Biochemist: The target is a DUF1311 domain-containing protein from Novosphingopyxis: MFFAIAMLLSAQDPVITTNQAYNDCLMKLTVSSLDEKKSEKEFVAAANDVCASQRDAYRAAVVKSEREFGSSQADAASYADEEIANILAMMKNNYANYSESNTRPVLR

The starting design is an 83-residue minibinder: SNAENSYMSLQRAIEEFEELIDGDESEEAERLLAFFRRAQRAILILLQNNDDDDGEAEIMELFSTLLSIVRRARRRFRRRRRR

Backbone model:
């Protein structure tokens, strides 16, 4: 059972490693933003600024992977942007819930 | 909780992948579905054993990463069926 998690963490696919870096940046920003009592709007703005390099690395990795699989540049870029929007939407929803409940995840 | 919400988002994506490959009979597709379910279950066990909440962020990150993998697989199989 835990071998499946080890396989996720041991993946050498740049899409996975950049995805993990982007998620990690957003989660750390979630905690600091909750500590600073940022509004949801301020959190999203901070995410687009503070985690921009991780987002852009993830975007580039996804585009490259989809191009190698046969997608046009336009289709690959559209898909990459959709995936980024999905991740950010989930983090935004998580942030709203943490703010409303006055809780936060524990970072390691 | 947010971790439970992340689990449910992943469950929905796995269900969408299962629906996409229904009737495909491809061993590749079935092995991939089995992998997604095993990985989801393993992460759920970590969540259920997270009594003091000190691993919640890492668990949520694992769900998010797996969700992205499932979505990419779904896109790949969708393109394949177009042909």
């Amino acid at each position: 059972m835990f071998f499946a998690i080890a396989m996720l963490l041991s993946a050498q696919d740049p899409v996975i490693t950049t995805n993990q870096a982007y998620n990690d940046c957003l989660m750390k920003l979630t905690v600091s933003s909750l500590d600073e009592k940022k509004s949801e709007k301020e959190f999203v703005a901070a995410a687009n600024d503070v985690c921009a390099s991780q987002r852009d690395a993830y975007r580039a990795a996804v585009v490259k992977s989809e191009r190698e699989f046969g997608s046009s540049q336009a289709d690959a870029a559209s898909y990459a942007d959709e995936e980024i929007a999905n991740i950010l939407a989930m983090m935004k929803n998580n942030y709203a819930n943490y703010s409303e409940s006055n809780t936060r995840p524990v970072l390691r | 909780s947010n971790a439970e919400n992340s689990y449910m988002s992943l469950q929905r994506a796995i269900e969408e992948f299962e629906e996409l490959i229904d009737g495909d009979e491809s061993e590749e597709a079935e092995r991939l579905l089995a992998f997604f379910r095993r990985a989801q279950r393993a992460i759920l066990i970590l969540l259920q054993n997270n009594d003091d909440d000190d691993g919640e962020a890492e668990i949520m990150e694992l769900f998010s990463t797996l969700l992205s993998i499932v979505r990419r697989a779904r896109r790949r199989f969708r393109r394949r069926r177009r042909r």

How does it sit?

Structural biologist: Its second helix lies against the target's hydrophobic N-terminus. Its third runs along a more polar surface, ending in arginines near the target's Asp13, Glu66 and Glu83. All structures and binding changes here are computational predictions, not observations.

Biochemist: What about the candidate Asn5→Gln/Ser6→Ile/Arg72→Lys/Arg79→Asn?

Structural biologist: Binder Arg72 forms a salt bridge with target Asp13 and contacts Val15 and Tyr79; the other three only graze the target. The predicted effect is strongly negative. No reliable pose emerges. Lysine may not reproduce arginine's interactions, but that substitution isn't isolated.

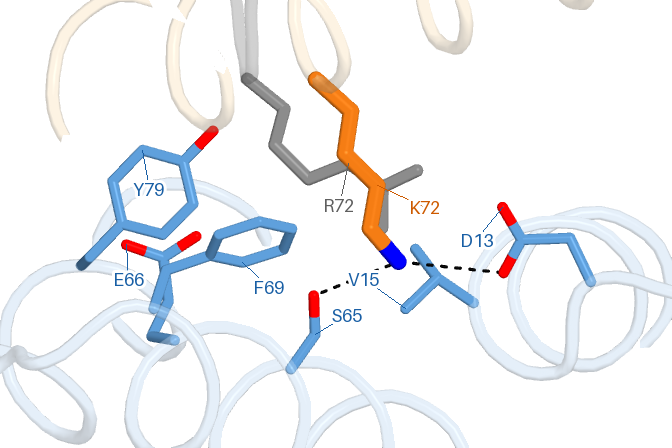
Binder Arg72→Lys near target Asp13, Val15 and Tyr79, with the old side chain gray, the new orange and target residues blue. Dashes in these pictures mark polar contacts in a single prediction; only those that persist from model to model count as bonds in the text.

Biochemist: And Arg75→Glu alone?

Structural biologist: Binder Arg75 pairs with target Glu66, rests against Tyr79 and hydrogen-bonds to Ser71. The calculation heavily disfavors the substitution and cannot place the binder confidently. The new carboxylate probably repels the glutamate that arginine attracts.

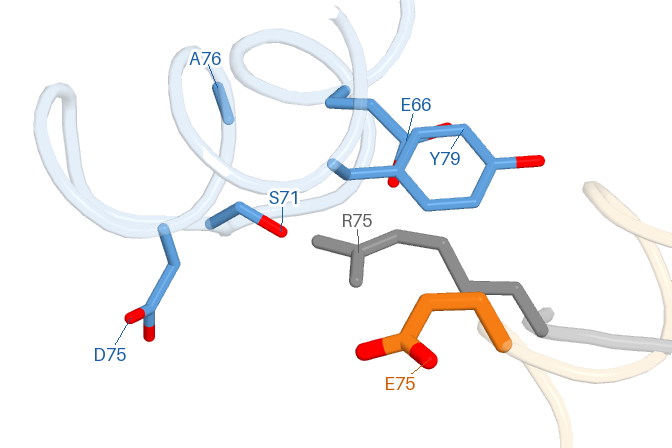
Binder Arg75→Glu near target Glu66, Ser71, Asp75 and Tyr79.

Biochemist: How does Asn2→Ser/Glu61→Asp/Leu66→His/Arg76→Val fare?

Structural biologist: Binder Asn2 hydrogen-bonds to target Asn94 and Asn97, Glu61 lies near target Asp24, Leu66 touches target Leu8, and Arg76 pairs with target Glu66. This candidate is far inferior by the score. Its placement is uncertain, though losing polar contacts at both ends could contribute.

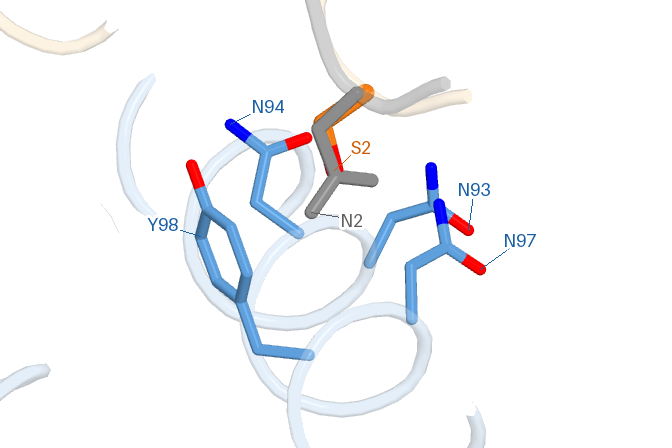
Binder Asn2→Ser near target Asn94, Asn97 and Tyr98.

Biochemist: What happens with Ala42→Ile/Glu56→Val/Ile69→Leu/Arg71→Leu?

Structural biologist: Binder Ala42 touches target Met1 and Ile5, Glu56 hydrogen-bonds to target Tyr98, Ile69 meets target Ile16, and Arg71 meets target Glu83 and Asn86. The predicted effect is sharply negative, with no dependable complex. Removing two charged contact residues may matter, but the causes can't be separated.

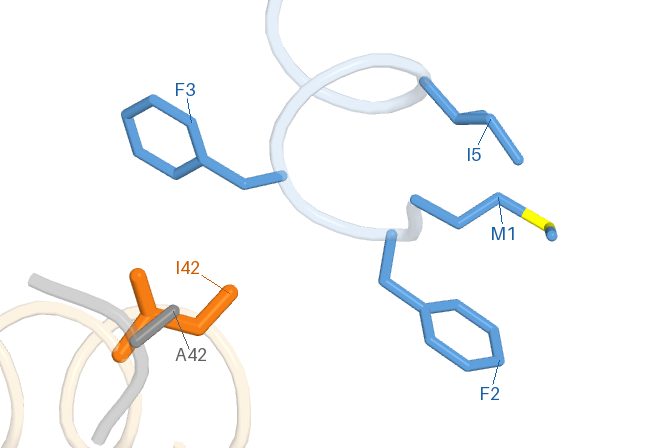
Binder Ala42→Ile near target Met1, Phe2, Phe3 and Ile5.

Biochemist: And Ala42→Glu?

Structural biologist: That alanine offers only a methyl group to target Met1 and Ile5. Glutamate is favored by the calculation, and this candidate becomes the incumbent. Binder Glu42 nestles against target residues 2 through 5 and hydrogen-bonds to the backbone of Phe3, Ala4 and Ile5. These begin a helix, whose first turn has unpaired amide NH groups and a partial positive charge, so the carboxylate probably caps it. Elsewhere, binder Arg38 gains contact with target Phe3, while binder Leu66 leaves target Leu8.

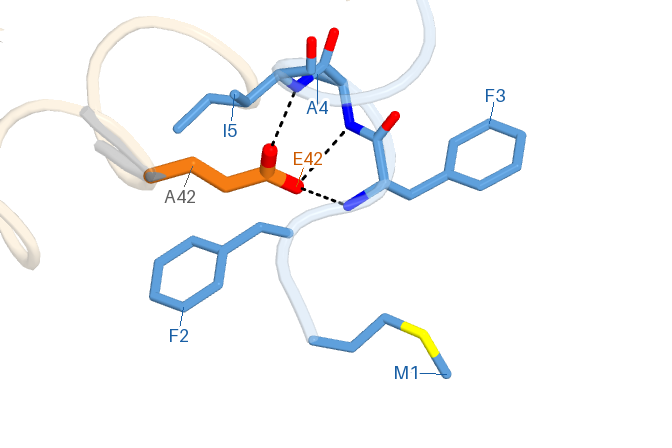
Binder Ala42→Glu near target Phe2, Phe3, Ala4 and Ile5.

Biochemist: From there, what about Phe35→Leu/Glu42→Lys/Glu58→Gln/Arg75→Ser?

Structural biologist: Binder Phe35 covers target Ala4, Met7 and Leu8, and Glu42 supplies the apparent cap. Binder Glu58 meets target Arg108, and Arg75 pairs with target Glu66. By the score, the result is far inferior to the incumbent. No trustworthy pose remains, and reversing the cap's charge is one suspect.

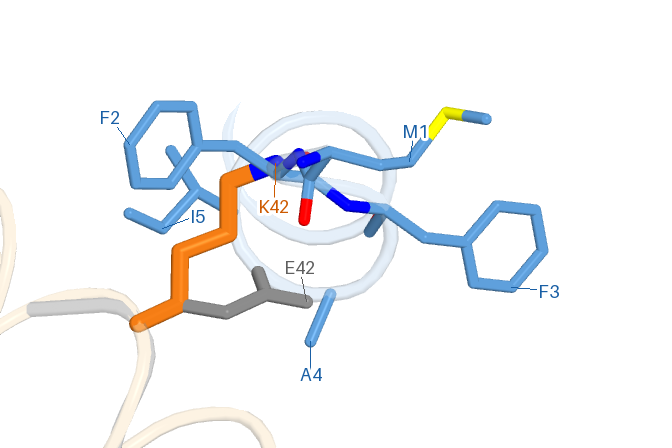
Binder Glu42→Lys, laid onto the earlier design's pose, near target Phe3, Ala4 and Ile5.

Biochemist: What does Glu42→Lys do alone?

Structural biologist: It replaces the group bonded to the target's first helical turn. The predicted effect is again strongly negative, without a settled pose, so this substitution suffices for a large loss. Lysine cannot accept those hydrogen bonds, and its charge probably clashes with the helix's positive end.

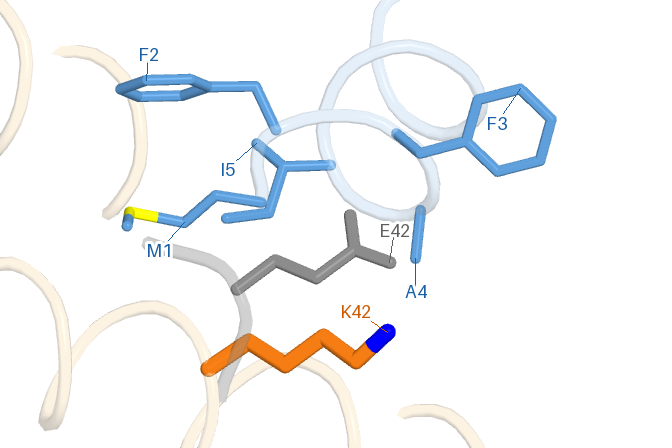
Binder Glu42→Lys near target Phe3, Ala4 and Ile5.

Biochemist: How about Glu58→Met/Leu67→Asn/Arg71→Glu/Arg75→Leu?

Structural biologist: Binder Glu58 touches target Arg108, Leu67 brushes target Met90, and the arginines pair with target Glu83 and Glu66, respectively. The calculation strongly disfavors the combination, leaving its position unresolved. Plausibly, losing both salt bridges while putting an acid beside target Glu83 costs too much.

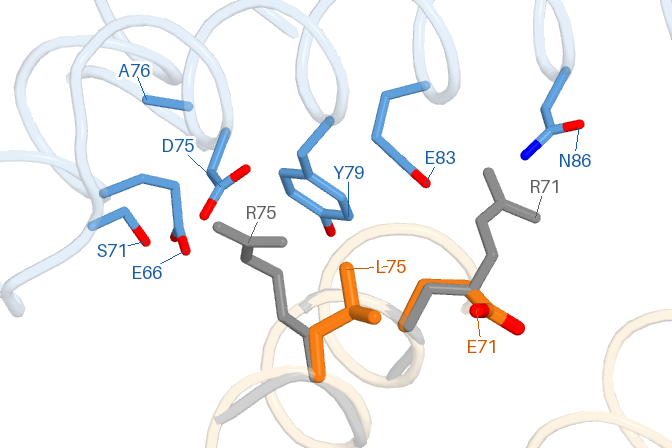
Binder Arg71→Glu/Arg75→Leu, laid onto the earlier design's pose, near target Glu66, Tyr79 and Glu83.

Biochemist: And Leu46→Glu/Glu61→Ser/Arg72→His/Arg80→Ala?

Structural biologist: Binder Leu46 touches target Phe2 and Ile5, Glu61 faces the like charge of target Asp24, Arg72 pairs with target Asp13, and Arg80 has no consistent partner. The predicted effect is about neutral, so the incumbent stays. Binder Glu46 retains target Phe2, Ser61 hydrogen-bonds to target Gln20 and Asp24, and His72 bonds to target Tyr79. Relieved repulsion may offset the lost salt bridge.

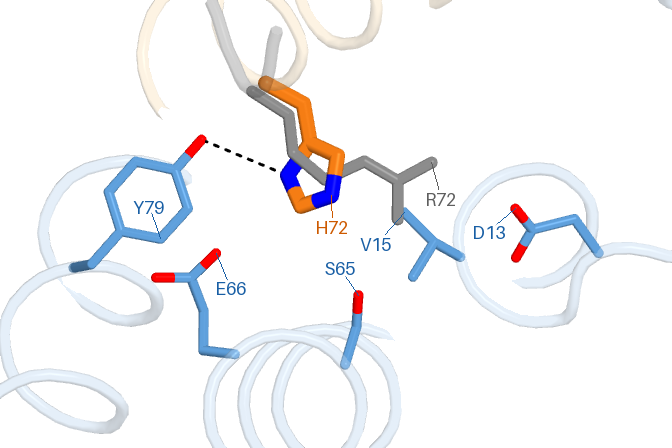
Binder Arg72→His near target Asp13, Val15 and Tyr79.

Biochemist: What of Asp54→Glu?

Structural biologist: This binder loop residue just grazes target Val106. The score is essentially unchanged, and the substitution isn't kept. The longer glutamate rests against the valine, but that hydrophobic neighbor presumably offers a carboxylate little.

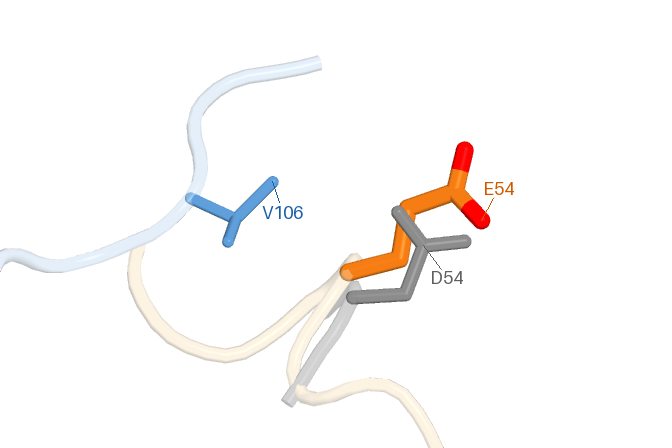
Binder Asp54→Glu near target Val106.

Biochemist: What comes of Ile45→Val/Asp54→Ala/Ile69→Leu/Arg76→Pro?

Structural biologist: The first three meet target Phe2, Val106 and Ile16, respectively, while binder Arg76 engages target Ser65, Glu66 and Phe69. This candidate is heavily disfavored by the calculation. The first three replacements keep their partners, but proline retains only target Phe69, and binder Glu56, Ala57 and Met60 lose contacts too. Proline lacks a backbone NH, so it may distort the helix besides removing a salt bridge.

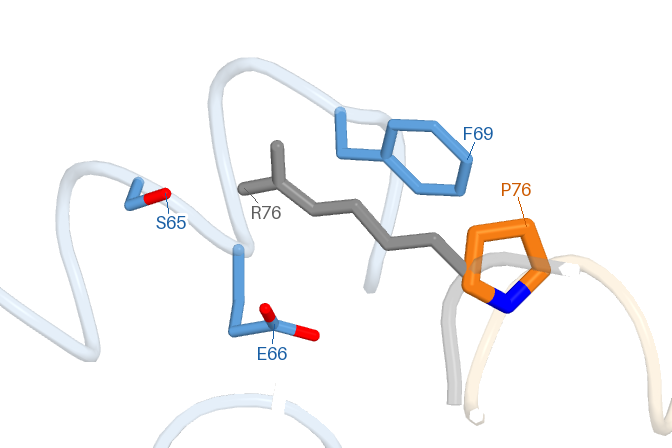
Binder Arg76→Pro near target Ser65, Glu66 and Phe69.

Biochemist: And Arg79→Gln?

Structural biologist: Binder Arg79 hydrogen-bonds to the target's Ser71 and Phe69 backbone. The calculation shows no real preference, so arginine stays. Glutamine still bonds to that serine and touches the phenylalanine, suggesting that charge is dispensable here.

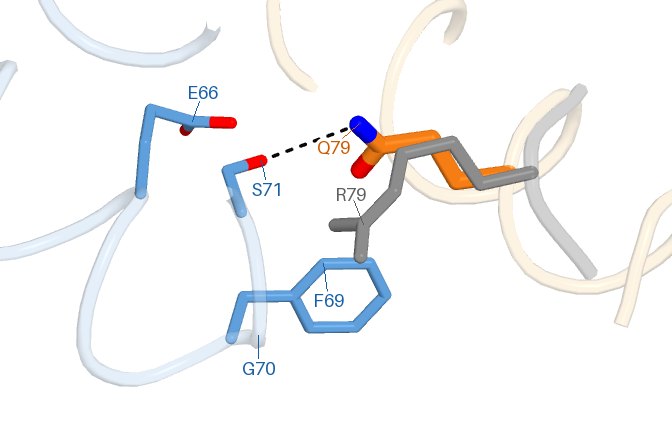
Binder Arg79→Gln near target Phe69, Gly70 and Ser71.

Biochemist: How does Glu61→Val/Leu67→Met/Arg71→Phe/Arg80→Tyr compare?

Structural biologist: Binder Glu61 lies against target Asn23, Asp24 and Met27, Leu67 skims target Met90, Arg71 pairs with target Glu83, and Arg80 is unengaged. The candidate scores about level and isn't adopted. Binder Val61 contacts target Asn23 and Met27 without the repulsion, Met67 settles against target Met90, and Tyr80 stays free. Binder Phe71 touches target Glu83 but cannot form a salt bridge, so gains and losses may cancel.

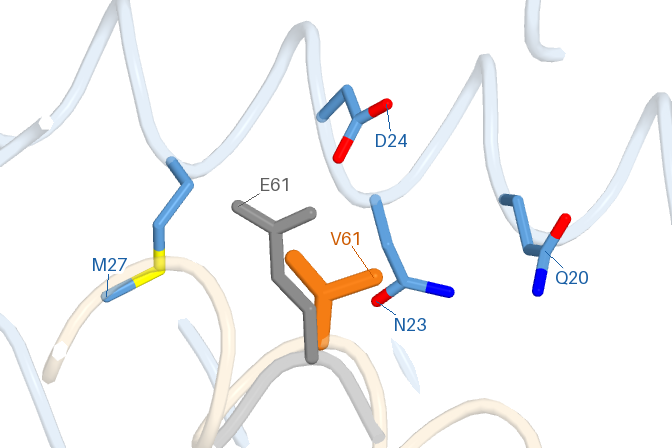
Binder Glu61→Val near target Asn23, Asp24 and Met27.

Biochemist: What about Arg75→Phe?

Structural biologist: The binder's arginine engages target Glu66, Ser71 and Tyr79. The predicted effect is roughly neutral, leaving the incumbent in place. Phenylalanine gives up the polar bonds but still lies against target Glu66 and Tyr79. Aromatic packing apparently can stand in for the salt bridge, whereas the earlier glutamate likely adds repulsion.

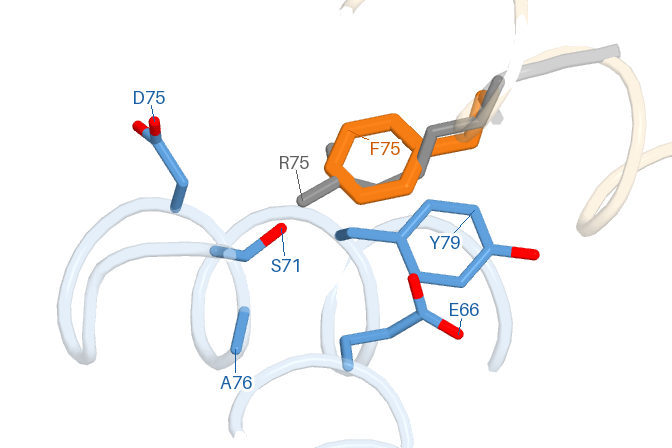
Binder Arg75→Phe near target Glu66, Ser71 and Tyr79.

Biochemist: And Asp22→Ser/Ala39→Glu/Glu42→Ala/Ser64→Asn?

Structural biologist: Binder Asp22 has no regular partner, Ala39 grazes target Ala4, Glu42 holds the target's helix start, and Ser64 hydrogen-bonds to target Asn23. The result is far inferior by the score, with no credible placement. Losing the cap probably hurts, but the starting design docks with Ala42, so the other substitutions likely contribute.

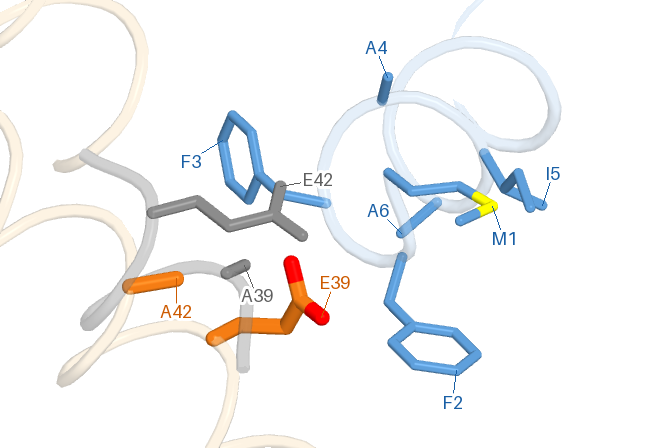
Binder Ala39→Glu/Glu42→Ala near target Phe3, Ala4 and Ile5.

Biochemist: What happens with Met60→Leu/Glu61→Ile/Leu66→Glu/Arg75→Phe?

Structural biologist: Binder Met60 touches target Met27, Asn94 and Tyr98, Glu61 sits beside target Asp24, Leu66 lacks a stable contact, and Arg75 pairs with target Glu66. The predicted effect is positive, and all four substitutions enter the incumbent. Binder Leu60 and Ile61 both contact target Met27, the binder's new Glu66 reaches target Leu8, and Phe75 lies against target Glu66 and Tyr79. Replacing repulsion with hydrophobic contact at binder position 61 is a plausible reason. However, combinations with serine or valine there only tie, as does Arg75→Phe alone, so no single substitution earns the credit.

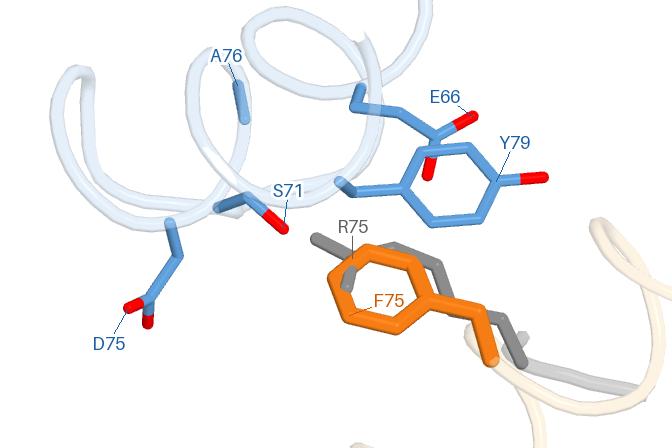
Binder Arg75→Phe near target Glu66, Asp75 and Tyr79.

Biochemist: How does Arg79→Gln fare on this background?

Structural biologist: Binder Arg79 here hydrogen-bonds to target Ser71. The calculation is again indifferent, and arginine remains. Glutamine bonds to target Asp75 instead, seemingly an even exchange.

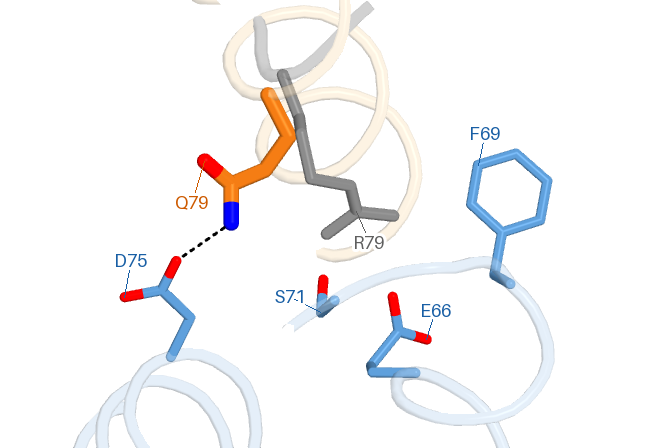
Binder Arg79→Gln near target Ser71 and Asp75.

Biochemist: And Ile61→Thr/Arg72→Tyr/Arg76→Met/Arg79→Leu?

Structural biologist: Binder Ile61 touches target Asn23 and Met27, while the three arginines bond to target Asp13, Glu66 and Ser71, respectively. The calculation strongly disfavors this candidate and finds no convincing arrangement. Stripping so much positive charge from beside an acidic surface is a likely cause, though threonine may contribute.

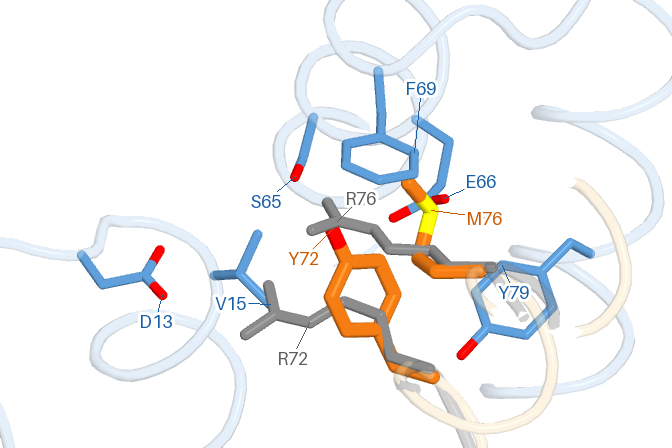
Binder Arg72→Tyr/Arg76→Met, laid onto the earlier design's pose, near target Asp13, Glu66 and Tyr79.

Biochemist: Which design is best overall?

Structural biologist: The one carrying Ala42→Glu/Met60→Leu/Glu61→Ile/Leu66→Glu/Arg75→Phe. It is far superior to the start by the score, with a confidently predicted interface. Its sequence is: SNAENSYMSLQRAIEEFEELIDGDESEEAERLLAFFRRAQREILILLQNNDDDDGEAEILILFSTELSIVRRARFRFRRRRRR

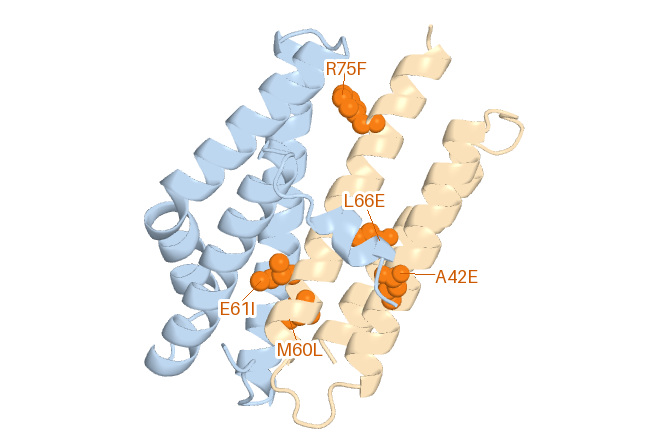
The final complex, with the target pale blue, the binder pale orange and side chains that differ from the start as orange spheres.

Biochemist: So what does this target want from a binder?

Structural biologist: The predictions most clearly favor glutamate at binder position 42, accepting hydrogen bonds from the target's first helical turn. Around it, hydrophobic binder residues Phe35, Ile43, Leu46 and Leu62 cover the target's N-terminal segment. Aliphatic side chains at binder positions 60 and 61 appear to suit target Met27, though that evidence comes from a combination, and binder Ser64, Thr65 and Ser68 offer hydroxyls to target Asn19 and Asn23.

Facing the target's acidic patch, the predictions favor keeping most of binder Arg71, Arg72 and Arg76. Binder position 75 accepts arginine or phenylalanine, and 79 arginine or glutamine. They argue against lysine at 42 and glutamate at 75 and, less directly, against proline in the third helix or removing several interface arginines together.